Client: The target is an antibiotic biosynthesis monooxygenase from Eubacteriales, or possibly one domain of it.

Target sequence: MIVTIAKQVIRSEFLDTYHALAKELAEASRAEPGCVGYRSVQSEEDSRVHLFIECWKDQNAIDFHVATEHFTRIVPQFSAMFEDEEVVKRYRVCT

Starting minibinder, 63 residues: SKEERVEALKDLLEEIKEEGIKDEKDESLVDYLEENIESFTEDQLEEARKVMSKVMEKVKAEQ

Computed backbone of the complex, before any changes:
Amino acid sequence: MIVTIAKQVIRSEFLDTYHALAKELAEASRAEPGCVGYRSVQSEEDSRVHLFIECWKDQNAIDFHVATEHFTRIVPQFSAMFEDEEVVKRYRVCT
Amino acid sequence: SKEERVEALKDLLEEIKEEGIKDEKDESLVDYLEENIESFTEDQLEEARKVMSKVMEKVKAEQ
């Protein structure tokens, strides 16, 4: 299993729009084959800081994800909302 | 029914293969779906159908 953590710092004027799109993305992504989990979380300490926490069975599931309609429509809209460059890290589940 | 969705998706995957896949990632997606299709929920089958419909359009354009 693979965990992807995408840290996104969102400009304050986009928070409502971002949350709506992130919710739609997460709900649609959880319906994908090979998606074990897909959540957007907001920092309790800085309301602009968010993580997408994604759990995938394998790389094929990730390759499927990036080909979906919801990914190709929603994800490109996020970049205009970023306060800082996005940070994406991937982890292999070790437990 | 779930069984009808499984069969429809299998038919689509076969059509894609018959058209001639050129992109290795598309070939890997077809193999992945074929190997796991019996375990998918109806929602997963519908999502796979949508993705593979776009792959079919791409494969036809590559001919």
């Amino acid at each position: 299993m693979i965990v992807t953590i995408a840290k996104q710092v969102i400009r304050s004027e986009f928070l409502d729009t971002y949350h709506a799109l992130a919710k739609e993305l997460a709900e649609a992504s959880r319906a994908e084959p090979g998606c074990v989990g897909y959540r957007s979380v907001q920092s309790e300490e800085d309301s602009r800081v968010h993580l997408f926490i994604e759990c995938w069975k394998d790389q094929n599931a990730i390759d499927f994800h990036v080909a979906t309609e919801h990914f190709t429509r929603i994800v490109p809209q996020f970049s205009a909302m970023f306060e800082d460059e996005e940070v994406v890290k991937r982890y292999r589940v070790c437990t | 029914s779930k069984e009808e969705r499984v069969e429809a998706l299998k038919d689509l995957l076969e059509e894609i293969k018959e058209e001639g896949i050129k992109d290795e990632k598309d070939e890997s997606l077809v193999d992945y779906l074929e190997e796991n299709i019996e375990s998918f929920t109806e929602d997963q089958l519908e999502e796979a159908r949508k993705v593979m419909s776009k792959v079919m359009e791409k494969v036809k354009a590559e001919q």

Which site are we considering?

Consultant: A patch comprising the target's helical residues A28, A31, N60, A61, D63, F64, A67, E69, H70 and T72, and its loop residues E32, P33, G34 and T68. Every structure and binding effect here comes from computation rather than measurement.

Client: Is predicted binding enhanced by A48->M, in the binder's third helix?

Consultant: No, diminished. Neither the starting design nor this variant settles into a reliable pose, so contacts cannot explain the difference. The start remains our baseline, meaning the best design so far.

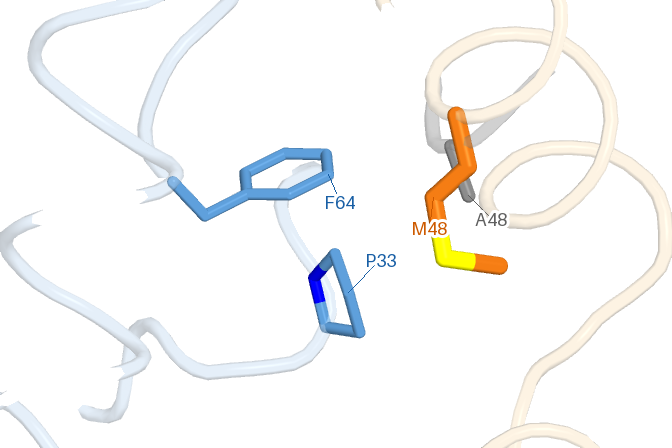
A48->M near target P33 and F64, with the old side chain gray, the new one orange and target residues blue. Here and below, any dashes link polar atoms that lie close in one sampled model; some don't hold up in repeat predictions, and the text doesn't count them.

Client: How does E47->Q, next door, fare against the baseline?

Consultant: It fares far better in the predictions and becomes the baseline. The binder now has a credible pose, with its Q47 against target E32 and F64. Swapping a carboxylate for a neutral amide plausibly removes repulsion from the target's acidic E32.

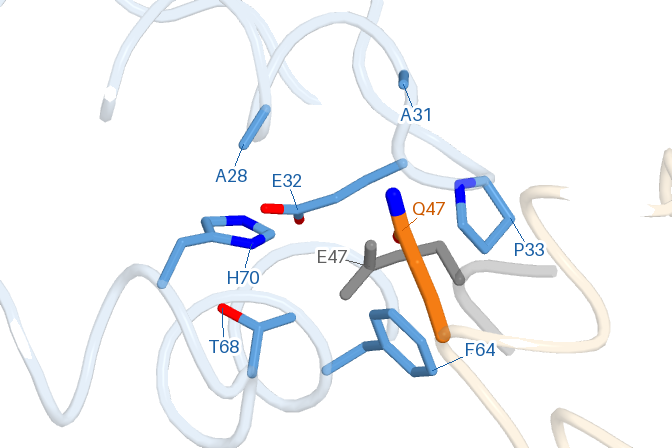
E47->Q with target A28, E32 and F64 among its neighbors.

Client: How does Q47->V compare in affinity?

Consultant: It is predicted to fall far short. Glutamine reaches target E32 and F64, whereas valine leaves the pose uncertain. A short, branched side chain probably cannot span that gap, so glutamine stays.

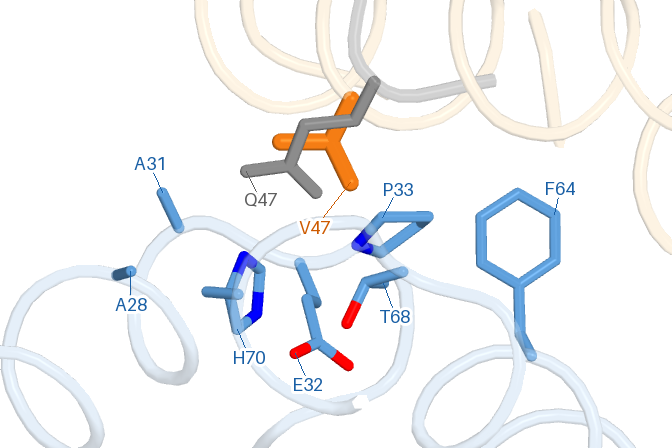
Q47->V amid target residues including A28, E32 and F64.

Client: Does S39->D, in the binder's second helix, weaken binding?

Consultant: No, it greatly strengthens predicted binding and is carried forward. Neither serine nor aspartate touches the target consistently, so the effect seems indirect. Binder Q47 gains a hydrogen bond to the backbone of target A28 while losing contact with target F64, and binder K50 now meets target E69.

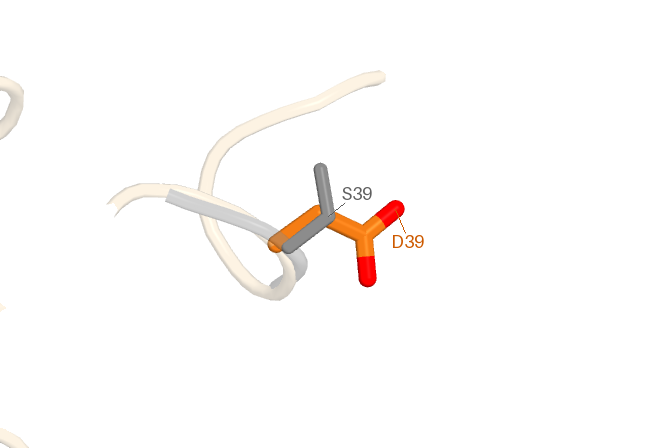
S39->D, with no target residue near enough to draw.

Client: On this new baseline, is binding enhanced by A48->M?

Consultant: No, the model has it sharply diminished. Binder A48 rests against target F64, and with methionine no dependable pose remains. The fit may be too tight for the larger side chain.

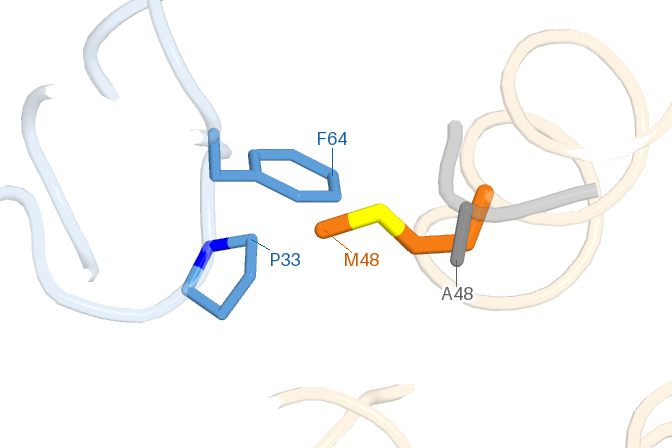
A48->M laid onto the earlier design's pose, beside target P33 and F64.

Client: How does D43->E, in the third helix, fare?

Consultant: It is predicted to fare better and joins the baseline. Aspartate makes no lasting contact, while glutamate lies against target A31. The charge is unchanged, so the extra methylene probably supplies the necessary reach.

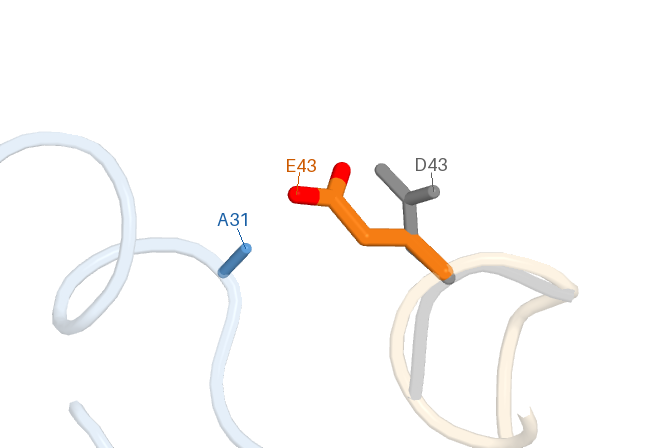
D43->E beside target A31.

Client: How does the neighboring replacement Q44->I compare in affinity?

Consultant: Its computed affinity falls far short. Binder Q44 hydrogen-bonds to the backbone of target A31 and leans on target E32 and P33. Isoleucine's side chain cannot make that bond, which may be why the variant has no clear placement.

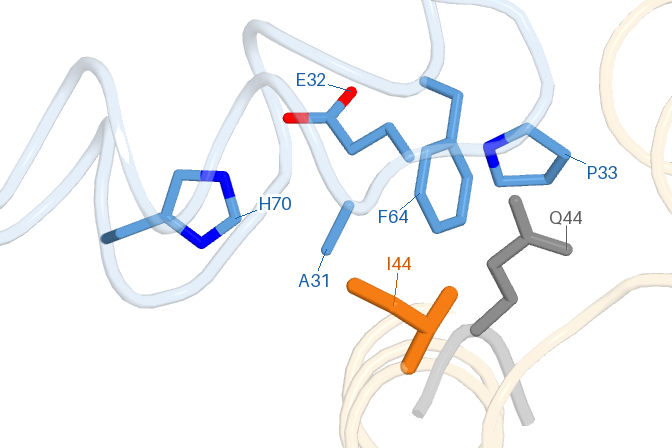
Q44->I near target residues including A31, E32 and P33.

Client: Does Y32->S, in the second helix, weaken binding?

Consultant: Yes, severely, in the prediction. Binder Y32 hydrogen-bonds to the backbone of target P33 and contacts target N60 and F64; serine keeps only N60. Binder Q44 also loses its hydrogen bond, and binder Q47 and K50 part from target E32 and E69, respectively. The ring seems to steady the wider interface.

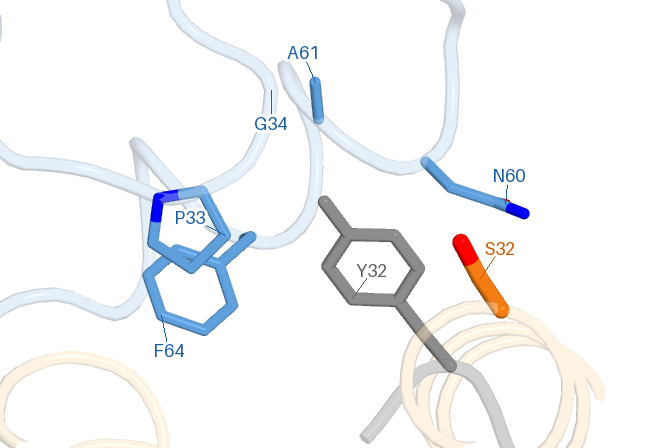
Y32->S near target residues including P33, N60 and F64.

Client: Is binding enhanced by L29->I, on the same helix?

Consultant: No, predicted binding is greatly diminished. Leucine touches target F64, whereas isoleucine meets target D63. Binder S28 gains a hydrogen bond to target N60, but binder Y32 loses its bond to target P33, and binder A48 leaves F64. Branching nearer the backbone may shift how the helix sits.

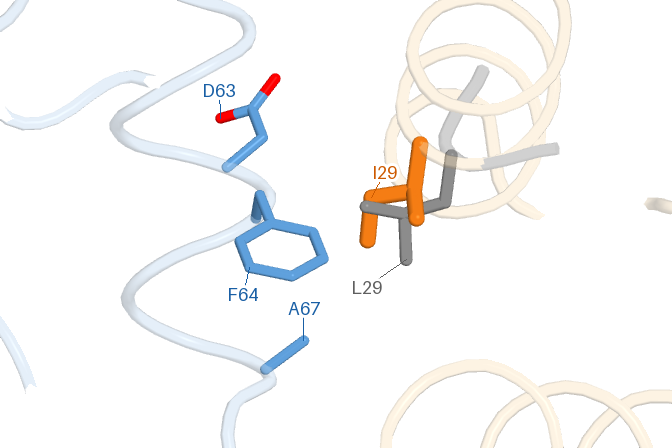
L29->I with target D63, F64 and A67.

Client: And how does L29->H fare?

Consultant: Far worse, according to the model. Leucine's contact with target F64 gives way to an unresolved pose. A flat, polar imidazole is presumably a poor substitute for leucine in this nonpolar contact.

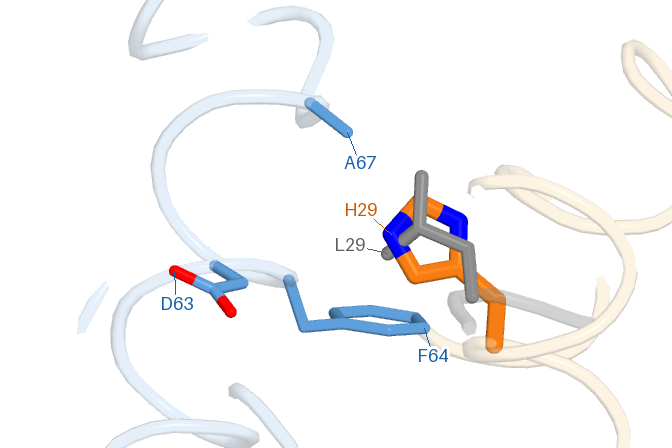
L29->H with target D63, F64 and A67.

Client: How does Q44->Y compare with the baseline?

Consultant: Its expected affinity is far lower. Glutamine fits against target A31, E32 and P33, but tyrosine yields no trustworthy pose. Although it can hydrogen-bond, its bulky ring probably cannot put the hydroxyl where the amide sits.

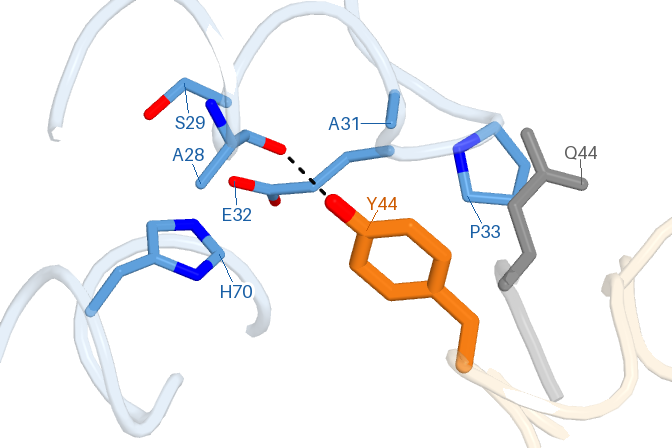
Q44->Y amid target residues including A31, E32 and P33.

Client: Does Q44->N weaken binding?

Consultant: Yes, predicted binding drops steeply. Asparagine keeps the backbone bond to target A31 and the contact with P33, but misses target E32. Binder Y32 and K50 also lose target F64 and E69, respectively. Perhaps the shorter amide holds its bond only by pulling the binder out of position.

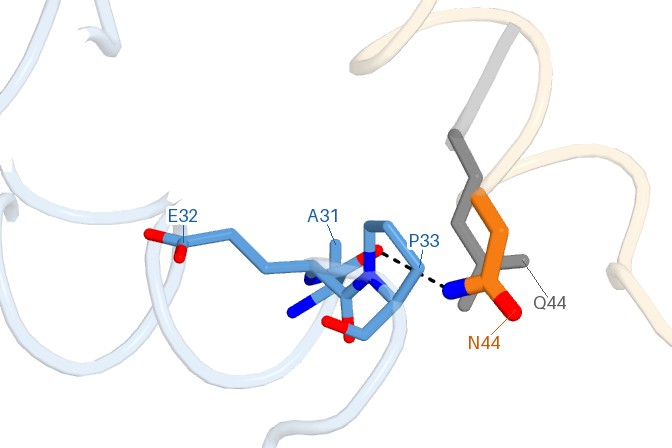
Q44->N with target A31, E32 and P33.

Client: Is binding enhanced by E27->Q, in the second helix?

Consultant: No, it is much diminished in the model. Neither residue has a stable target contact, yet binder Y32 and Q44 lose their hydrogen bonds to the target backbone, and Y32 leaves target F64. The contacts do not reveal why removing this charge has that effect.

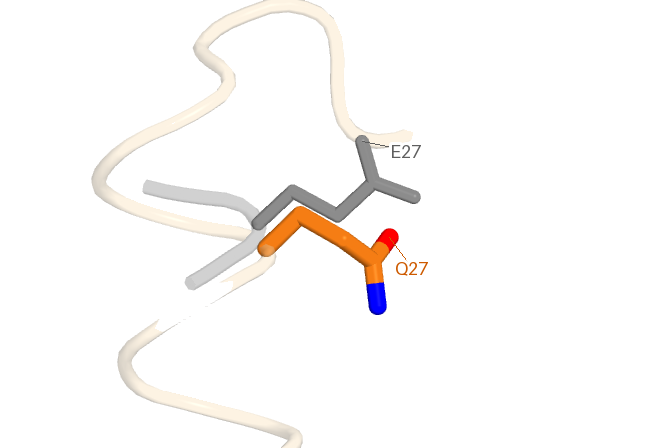
E27->Q, with no target residue within drawing range.

Client: How does K50->T, in the third helix, fare?

Consultant: It is predicted to fare far worse. Lysine reaches target E69, plausibly helped by its length and opposite charge; threonine makes no persistent contact. Binder L29 picks up target D63, but binder Y32 loses target F64 and binder Q44 loses its bond to target A31.

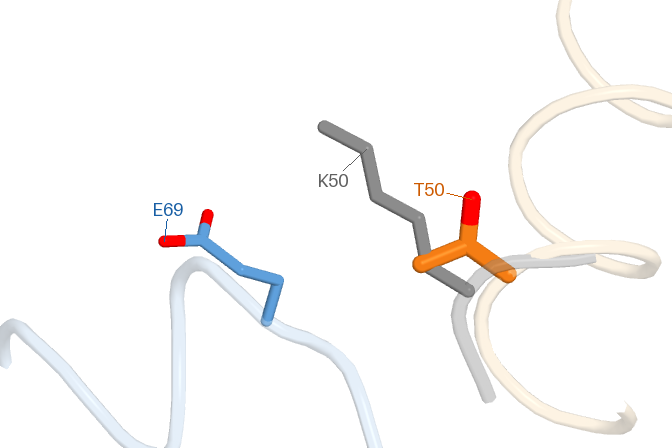
K50->T beside target E69.

Client: How does V51->I, one residue along, compare in affinity?

Consultant: It matches the baseline closely in the prediction, and valine stays. Both side chains nestle against target F64, A67 and T68, suggesting room for the extra carbon, although binder Y32 loses its bond to target P33.

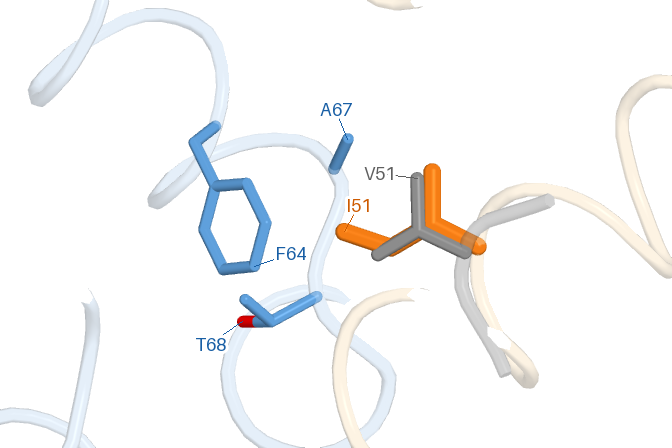
V51->I with target F64, A67 and T68.

Client: Does Y32->A weaken binding?

Consultant: Yes, by a large computed margin. Alanine retains target N60 but gives up tyrosine's bond to P33 and its contact with F64. Binder Q47 gains target A31, while binder Q44 loses its bond there and binder K50 leaves target E69. Like serine, alanine looks too small to bridge the site.

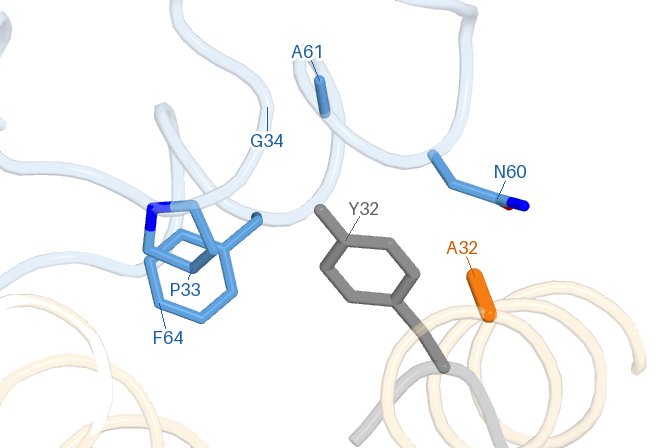
Y32->A near target residues including P33, N60 and F64.

Client: Is binding enhanced by Y32->Q?

Consultant: No, modelled binding is strongly diminished. Where tyrosine spans target P33, N60 and F64, glutamine gives no convincing pose. Length and hydrogen-bonding ability apparently do not make up for the aromatic ring.

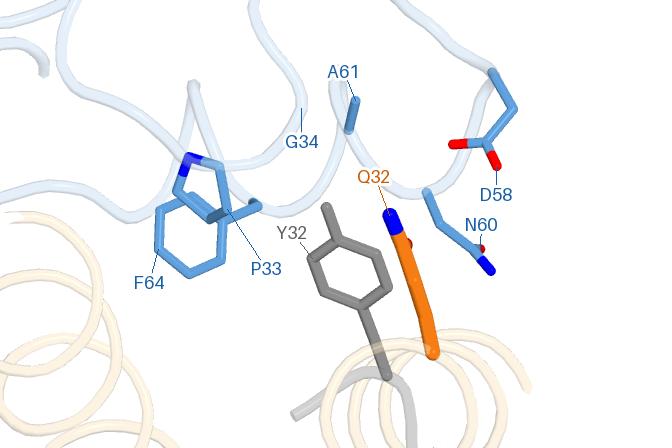
Y32->Q amid target residues including P33, N60 and F64.

Client: Which design ranks highest overall?

Consultant: The variant with S39->D + D43->E + E47->Q, which has a confidently modelled interface and is predicted to bind far better than the start.

Its sequence: SKEERVEALKDLLEEIKEEGIKDEKDESLVDYLEENIEDFTEEQLEQARKVMSKVMEKVKAEQ

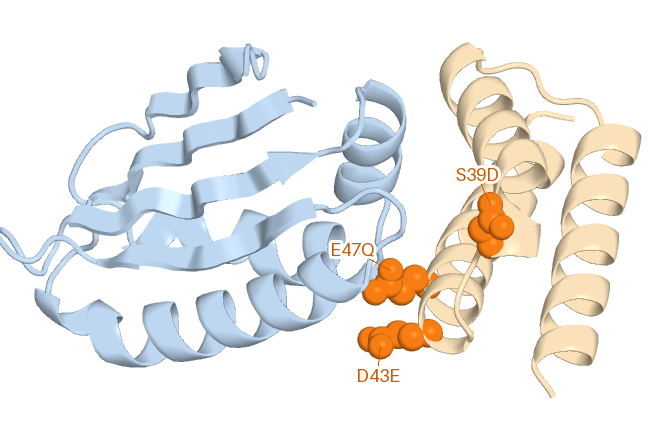
The whole final complex, with the target pale blue, the binder pale orange and side chains that differ from the start as orange spheres.

Client: What does this target want from a binder?

Consultant: The predictions favor a largely nonpolar cluster around target F64, which binder L29, Y32, L33, Q47, A48 and V51 all touch in the final model. Among the side chains compared, they prefer leucine at binder position 29, tyrosine at 32, a small alanine at 48, and either valine or isoleucine at 51. Binder F40 adds contact with target P33, though neither it nor binder L33 is varied.

Around that cluster, they favor hydrogen bonds to the target's backbone: binder Y32 to P33, Q44 to A31 and Q47 to A28. Both glutamines seem to offer the necessary length without charge. At the edges, the preference is for glutamate at binder position 43, reaching target A31, and lysine at 50, reaching target E69. Binder E27 and D39 are favored too, despite lacking steady target contacts.

The predictions argue against an acid or valine at binder position 47, methionine's bulk at 48, losing the ring at 32, and shortening 44 or 50. Even conservative replacements such as L29->I and Q44->N carry a large predicted cost, so shape and reach appear to matter as much as chemical class.